Researcher: The target is a DHHA1 domain-containing protein from Rickettsieae.

Target sequence: MSERSVHEVREHANAPKFCGANSSNHLSIQFIYKLVHNLDTKVLRLSAQRIVDKSDNLVIVYIGMPDLQGKLSITIAVSKEISNKVHAGNLAKEVSVFLGGSGGGGQANIAQAGGTDVSKVGKLQDMIRELLSKF

Starting binder: MKIKLYARYYKNEFTGIYEFDFALVKDGKTIDDQGEESKDKEQLIKNAKQFAKIKGIKDVESLFVLKKDGYYKKIKLKQ

Here is the predicted structure of the unmutated complex.
């Protein structure tokens, strides 16, 4: 990484906020949404399970972005304490269908599914926020 | 007004996985953001372009990457 020229930006005056930028919707349920690259779906599932197990009010959605194969992966984990109202398998089915997949499923607390339509990923986070806002 | 694309990244020292944070900023306000994970630090620019594309933002000319000194370094995305 070359440092031959430095472009200064006033960080504190107009520095961006990198997470929690959803000012139009204030969810009662904590929601982590990440696009993930070059990571094994088994790793994603284990990581998501570990994180939600430390919370009583968390939904995690990891979207595995395609490299050369054009397929999306979906990993959804839900804290056990809320999995009776936010069912990970049902949510994964809805997300999979939205992304052009066959509608996967899973358990109430953990689910994985697939999709094919990368062009819809940009709208997915807001779709999920809307679904979660009903609880 | 013109939308600017910002990034920061760090390596999770326990997993060895890079975490990329992207933000789209309009009129001094973050209008969208995305957390991403990747094994490959070198994919930062590619992933930033993909983020802008999947959000439907055309004509993003530069990526502003947060450096350790607290300033952003401007990187051109187009030739």
């Amino acid at each position: 990484m070359s440092e031959r020229s430095v472009h200064e930006v006033r960080e504190h005056a107009n520095a961006p906020k990198f997470c929690g930028a959803n000012s139009s919707n204030h969810l009662s349920i904590q929601f982590i949404y990440k696009l993930v690259h070059n990571l094994d779906t088994k790793v994603l599932r284990l990581s998501a399970q570990r994180i939600v197990d430390k919370s009583d009010n968390l939904v995690i959605v990891y979207i595995g972005m395609p490299d050369l194969q054009g397929k999306l992966s979906i990993t959804i984990a839900v804290s056990k304490e809320i999995s009776n109202k936010v069912h990970a398998g049902n949510l994964a089915k809805e997300v999979s269908v939205f992304l052009g997949g066959s509608g996967g499923g899973g358990q109430a607390n953990i689910a994985q599914a697939g999709g094919t339509d990368v062009s819809k990923v940009g709208k997915l986070q807001d779709m999920i926020r809307e679904l979660l806002s009903k609880f | 007004m013109k939308i600017k694309l910002y990034a920061r990244y760090y390596k999770n020292e326990f997993t060895g996985i890079y975490e990329f944070d992207f933000a789209l900023v309009k009129d001094g306000k973050t209008i969208d953001d995305q957390g991403e994970e990747s094994k490959d630090k070198e994919q930062l620019i590619k992933n930033a372009k993909q983020f802008a594309k999947i959000k439907g933002i055309k004509d993003v000319e530069s990526l502003f990457v947060l450096k350790k000194d607290g300033y952003y370094k401007k990187i051109k995305l187009k030739q």

Modeller: All structures and binding effects here are computed, not measured.

Researcher: The first binder mutant is Y6→E/E36→D/Q50→F/Y72→E, in strand 1, strand 3, the helix and strand 5, respectively. What happens?

Modeller: The starting design has no reliable placement on the target, so its contacts are unknown. Predicted binding is reduced. The mutant has no reliable placement either, and no single mutation can be blamed.

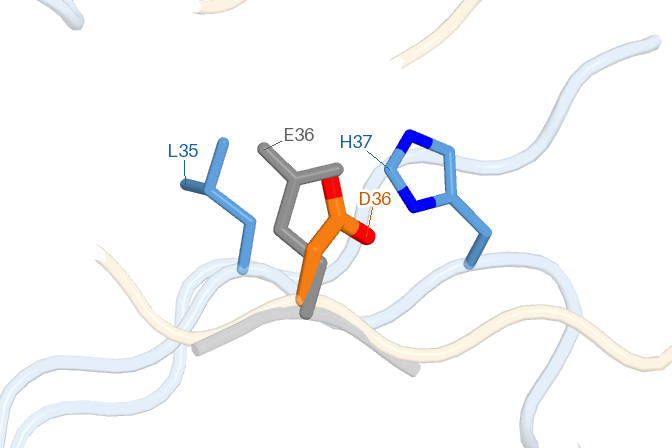
E36→D near target L35 and H37, with the old binder overlaid on the new pose, the old side chain gray, the new one orange and target residues blue. Each close-up shows one of several predicted models, with close polar atoms joined by dashes; the text follows the consensus of the predictions, so the two can differ.

Researcher: What about E36→V alone, removing a charge from strand 3?

Modeller: It is computed to be unfavorable. Neither version docks convincingly, so contacts cannot explain why.

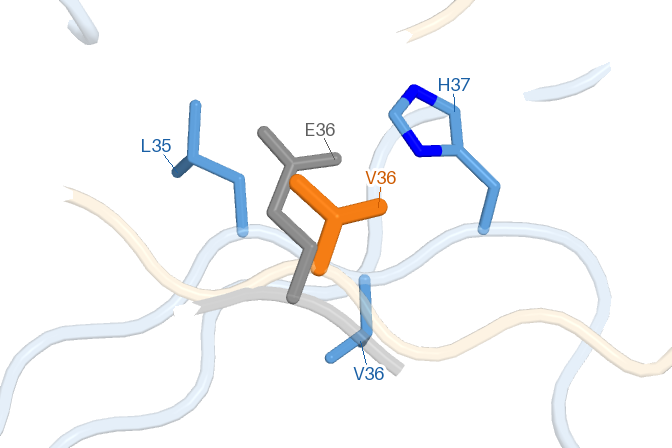
E36→V beside target L35, V36 and H37.

Researcher: And D33→N, turning an acid on that strand into an amide?

Modeller: Predicted binding is weaker than for the starting design, and the pose remains uncertain.

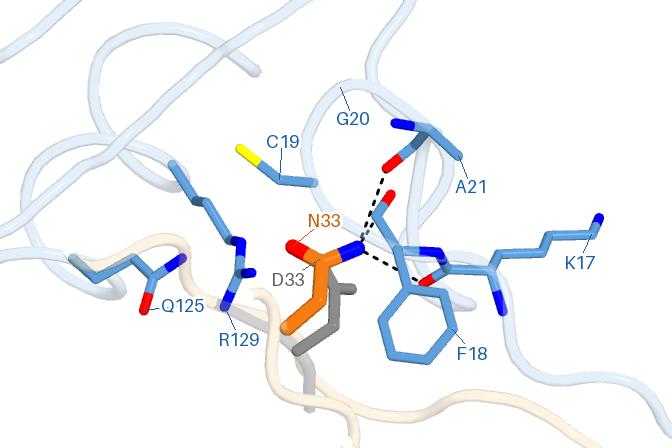
D33→N with target K17, F18, C19 and G20.

Researcher: How does E13→K/D21→E/G35→D/I54→Q fare, changing a loop, strand 2, strand 3 and the helix?

Modeller: Predicted binding is about the same, still without a dependable pose. The starting design stays.

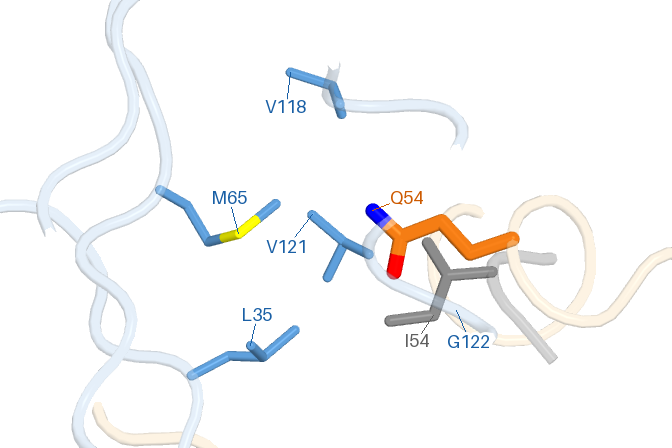
I54→Q with target L35, M65, V118 and V121.

Researcher: Next is E36→S/E37→R/Q43→T/Q50→M, the first pair in strand 3 and the second in the helix.

Modeller: By the model, this mutant is less likely to bind. There are no trustworthy contacts to interpret.

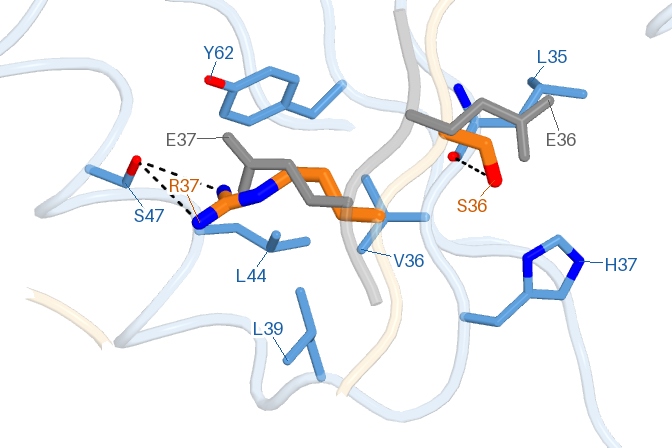
E37→R and E36→S near target L35, V36, H37 and Y62.

Researcher: What does E37→L do, replacing a strand 3 acid with a hydrophobic side chain?

Modeller: Predicted binding is greatly improved, making this the best design so far. The binder now has a defined pose. Its L37 nestles against target K34, V36 and Y62, and forms backbone hydrogen bonds with the backbone of target L35 and H37. Leucine probably suits this largely nonpolar patch, where burying a charge would be costly, and so lets the binder and target strands pair.

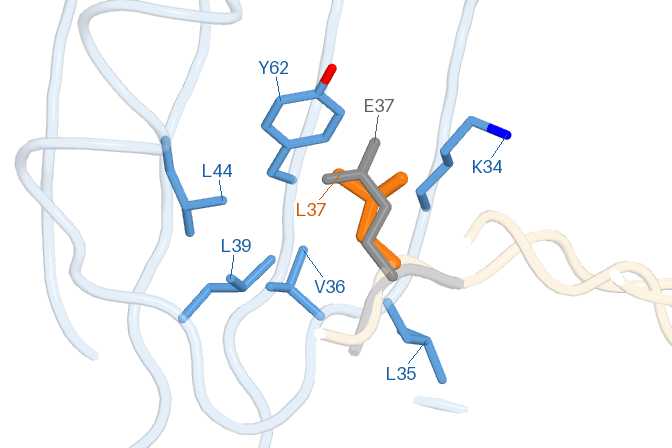
E37→L among target K34, L35, V36 and Y62.

Researcher: Keeping L37, what about Y6→F in strand 1, where the tyrosine rests against target P16?

Modeller: Predicted binding is essentially unchanged, so tyrosine stays. Phenylalanine touches target P16 and also A13, and the hydroxyl appears dispensable.

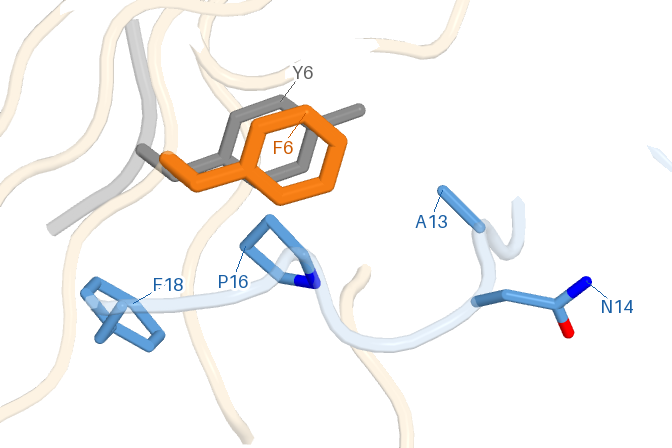
Y6→F near target A13, P16 and F18.

Researcher: Binder Q34, in strand 3, lies against target Y33 and L35. What happens with Q34→A?

Modeller: The mutant is predicted to bind much more weakly. Alanine makes no lasting contact, probably because its methyl group cannot cover those hydrophobic side chains as the longer glutamine does.

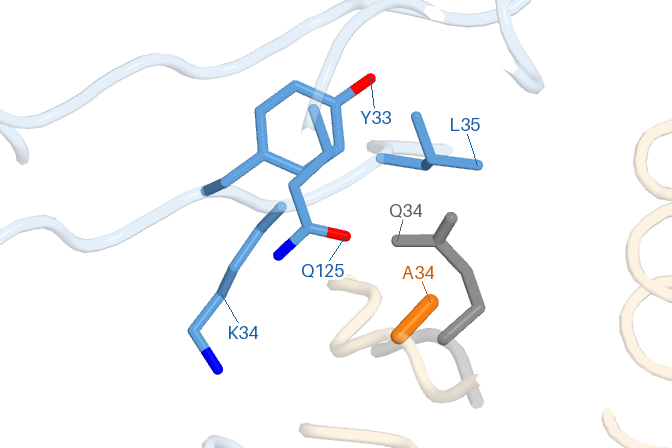
Q34→A with target Y33, K34 and L35.

Researcher: On the same strand, binder D32 hydrogen-bonds to target N22. And D32→E?

Modeller: There is little change in predicted binding, and aspartate stays. Glutamate has no persistent target contact, suggesting that this hydrogen bond contributes little.

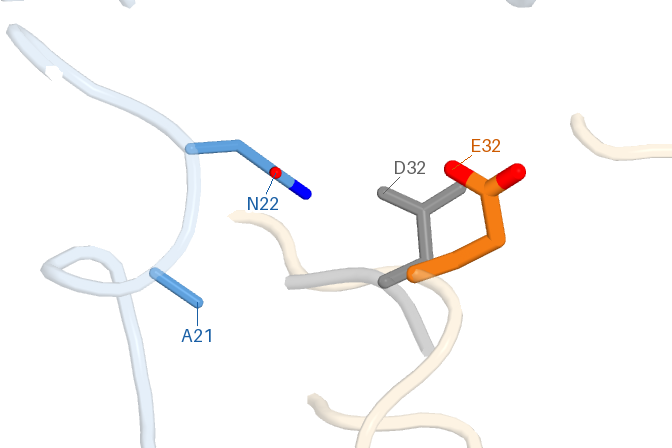
D32→E near target A21 and N22.

Researcher: E19→P replaces a strand 2 residue that forms a salt bridge with target K34. What follows?

Modeller: Predicted binding is sharply reduced, and the pose becomes uncertain. Proline removes both the charge and a backbone NH, so damage to the binder's sheet may matter as much as the lost salt bridge.

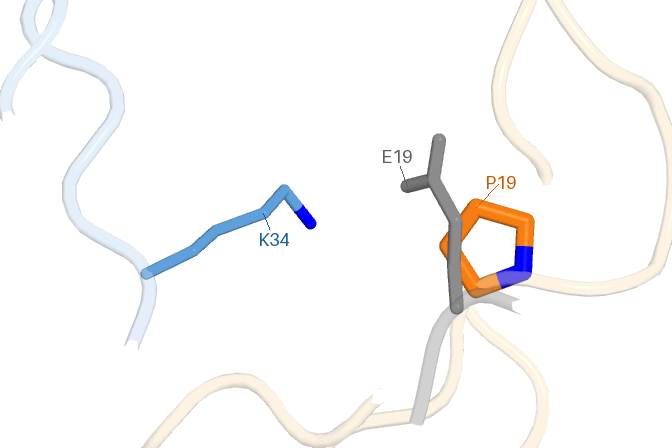
E19→P beside target K34, with the mutant overlaid on the earlier design's pose.

Researcher: Also in strand 2, binder D21 contacts target F18. How about D21→A?

Modeller: Predicted binding holds level, and the mutation is not kept. Alanine still meets target F18, while binder K39 gains a backbone hydrogen bond with target H37. Contact with the phenyl ring apparently needs no carboxylate.

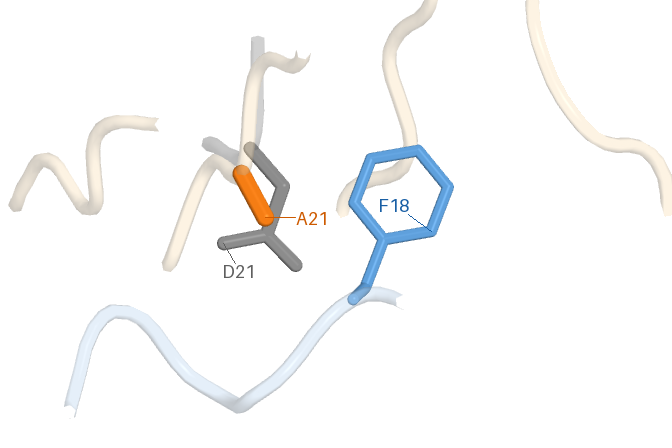
D21→A beside target F18.

Researcher: Consider Y6→E/E19→I/D33→P/Y71→L. Binder Y6 touches target P16, and binder E19 pairs with target K34. Binder D33 meets target F18 and hydrogen-bonds to the target G20 backbone, while binder Y71, in strand 5, touches target R10.

Modeller: The combination is computed to be strongly unfavorable, with no reliable pose. Lost aromatic contacts, the missing salt bridge or a proline distorting strand 3 could each contribute.

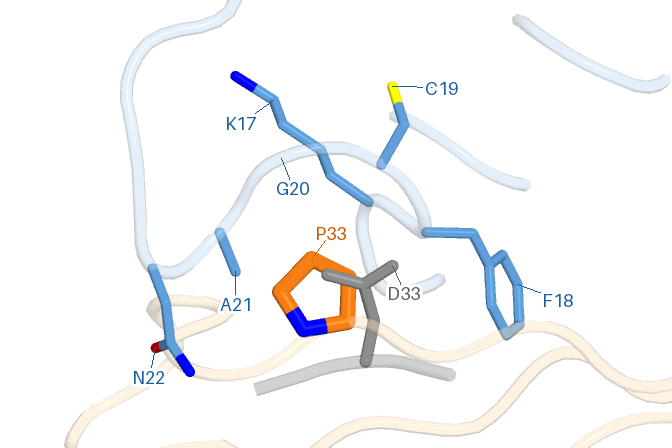
D33→P near target K17, F18 and G20, with the mutant overlaid on the earlier design's pose.

Researcher: Now consider F14→E/D33→N/E36→V/N47→Q. Binder F14, in a loop, has no regular target partner, and D33 has the contacts just described. Binder E36 touches target L35 and H37, hydrogen-bonding to the latter, and binder N47, in the helix, also meets that histidine.

Modeller: Predicted binding is stronger, and all four mutations join the best design so far. Binder N33 still touches target F18 but now hydrogen-bonds to the target K17 backbone. Binder V36 lies against target L35 and binder Q47 against target H37, while binder E14 has no lasting contact. Binder E19 and Q43 gain packing against target K34 and H37, respectively.

No single mutation earns the credit. D33→N and E36→V each reduce predicted binding in the starting design, so their effects may depend on L37 or on the accompanying mutations.

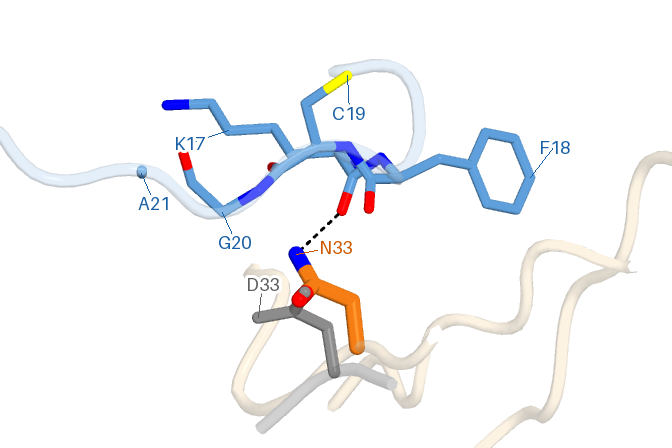
D33→N alongside target K17, F18, C19 and G20.

Researcher: Binder G35, in strand 3, makes a backbone hydrogen bond with target L35. What does G35→P do?

Modeller: This mutant is predicted to bind more tightly and becomes the best design so far. Proline keeps that bond, presumably through its carbonyl, and presses against target K34. Binder E19 loses its packing on that lysine but retains the salt bridge, and binder Q50 gains a hydrogen bond to the target P66 backbone. Proline often disrupts strands, but here it may stiffen a flexible site while adding nonpolar contact.

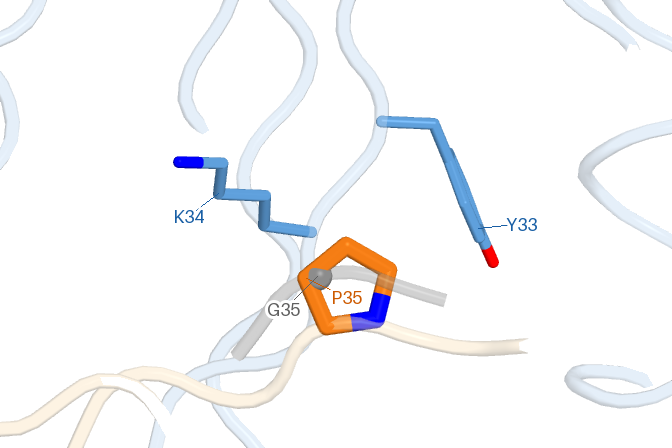
G35→P beside target Y33 and K34.

Researcher: Besides that hydrogen bond, binder Q50 contacts target M65 from the helix. What about Q50→V?

Modeller: Predicted binding is effectively unchanged, so glutamine stays. Valine meets target L68 instead, as does binder K53, and binder N33 gains a hydrogen bond to the target F18 backbone. The gains may offset the losses.

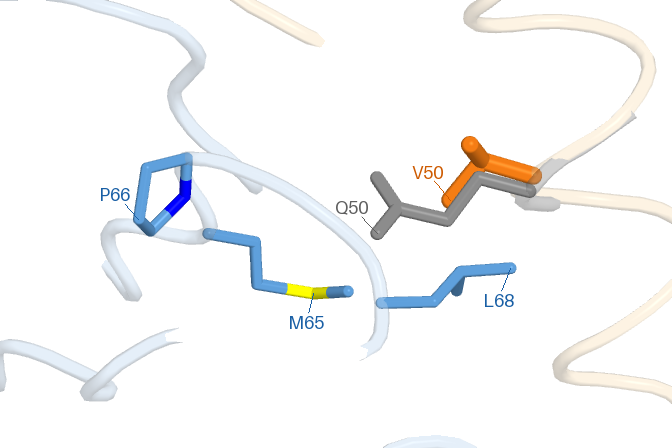
Q50→V with target M65, P66 and L68.

Researcher: How does N33→L/K39→F/Q43→N/I54→L fare? Binder N33 bonds to the target K17 backbone and touches target F18 and C19. Binder K39, in a loop, grazes target H37, N38 and L39. In the binder's helix, Q43 meets target H37, and I54 only brushes target L35, M65, V118, V121 and G122.

Modeller: By the model, it is far less likely to bind, and its placement is uncertain. Leucine cannot make asparagine's side-chain hydrogen bonds, which is one possible cause, but the mutations are not separated.

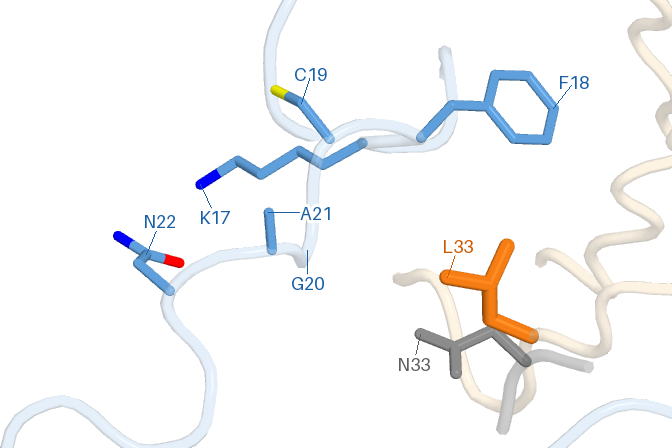
N33→L near target K17, F18 and C19, with the mutant overlaid on the earlier design's pose.

Researcher: And D69→N, at a loop position with no consistent target contact?

Modeller: It is computed to be about neutral and is not kept. Asparagine just grazes target E8, and binder Y6 picks up target E11, apparently to little effect.

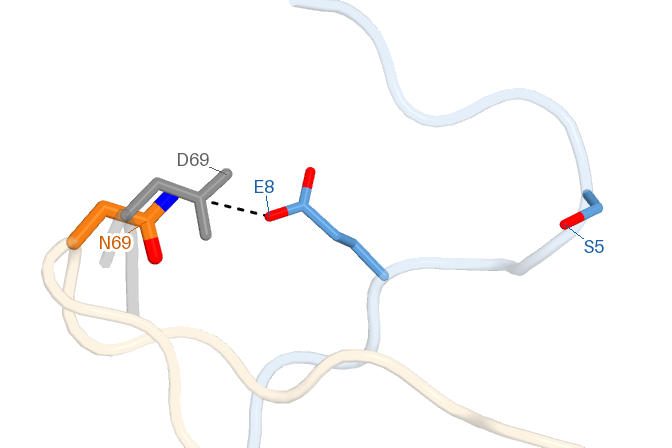
D69→N near target S5 and E8.

Researcher: What about F64→Y in strand 4, where phenylalanine also has no regular target partner?

Modeller: Predicted binding is much the same, so phenylalanine stays. Tyrosine does not engage the target either, which probably explains the result.

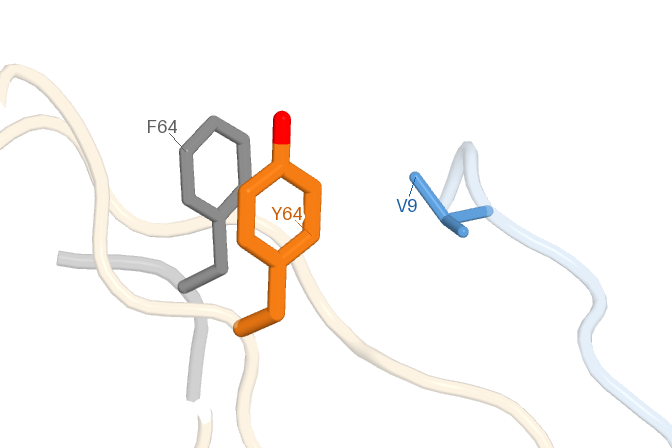
F64→Y with target V9.

Researcher: Which design is best overall?

Modeller: The one carrying F14→E/D33→N/G35→P/E36→V/E37→L/N47→Q. Its predicted binding is far stronger than the starting design's, and its interface is confidently modelled.

Final binder: MKIKLYARYYKNEETGIYEFDFALVKDGKTIDNQPVLSKDKEQLIKQAKQFAKIKGIKDVESLFVLKKDGYYKKIKLKQ

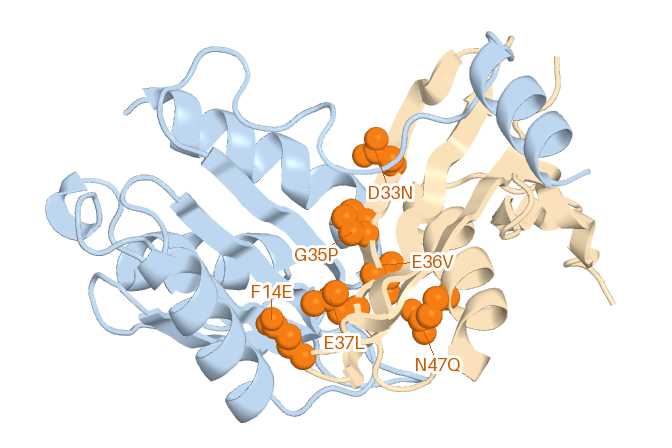
The final complex, with the target pale blue, the binder pale orange and side chains that differ from the start as orange spheres.

Researcher: What does this target want from a binder?

Modeller: The predictions favor a binder strand paired with the backbone of target L35 and H37. The clearest preferences lie along that strand: leucine at binder 37 against target K34, V36 and Y62, proline over glycine at binder 35, and a side chain with glutamine's reach at binder 34 to cover target Y33 and L35.

Around this core, the favored design places an aromatic ring at binder 6 against target P16 and F18, an amide at binder 33 by the target K17 backbone, and an acid at binder 19 opposite target K34. Glutamines at binder 43 and 47 meet target H37. The individual value of these contacts is less certain, and binder positions 21, 32, 50, 64 and 69 tolerate the substitutions tried.

The predictions argue against glutamate at binder 37, trimming binder 34 to alanine, and proline at binder 19. Proline or leucine at binder 33 also calls for caution, though each appears only alongside other mutations.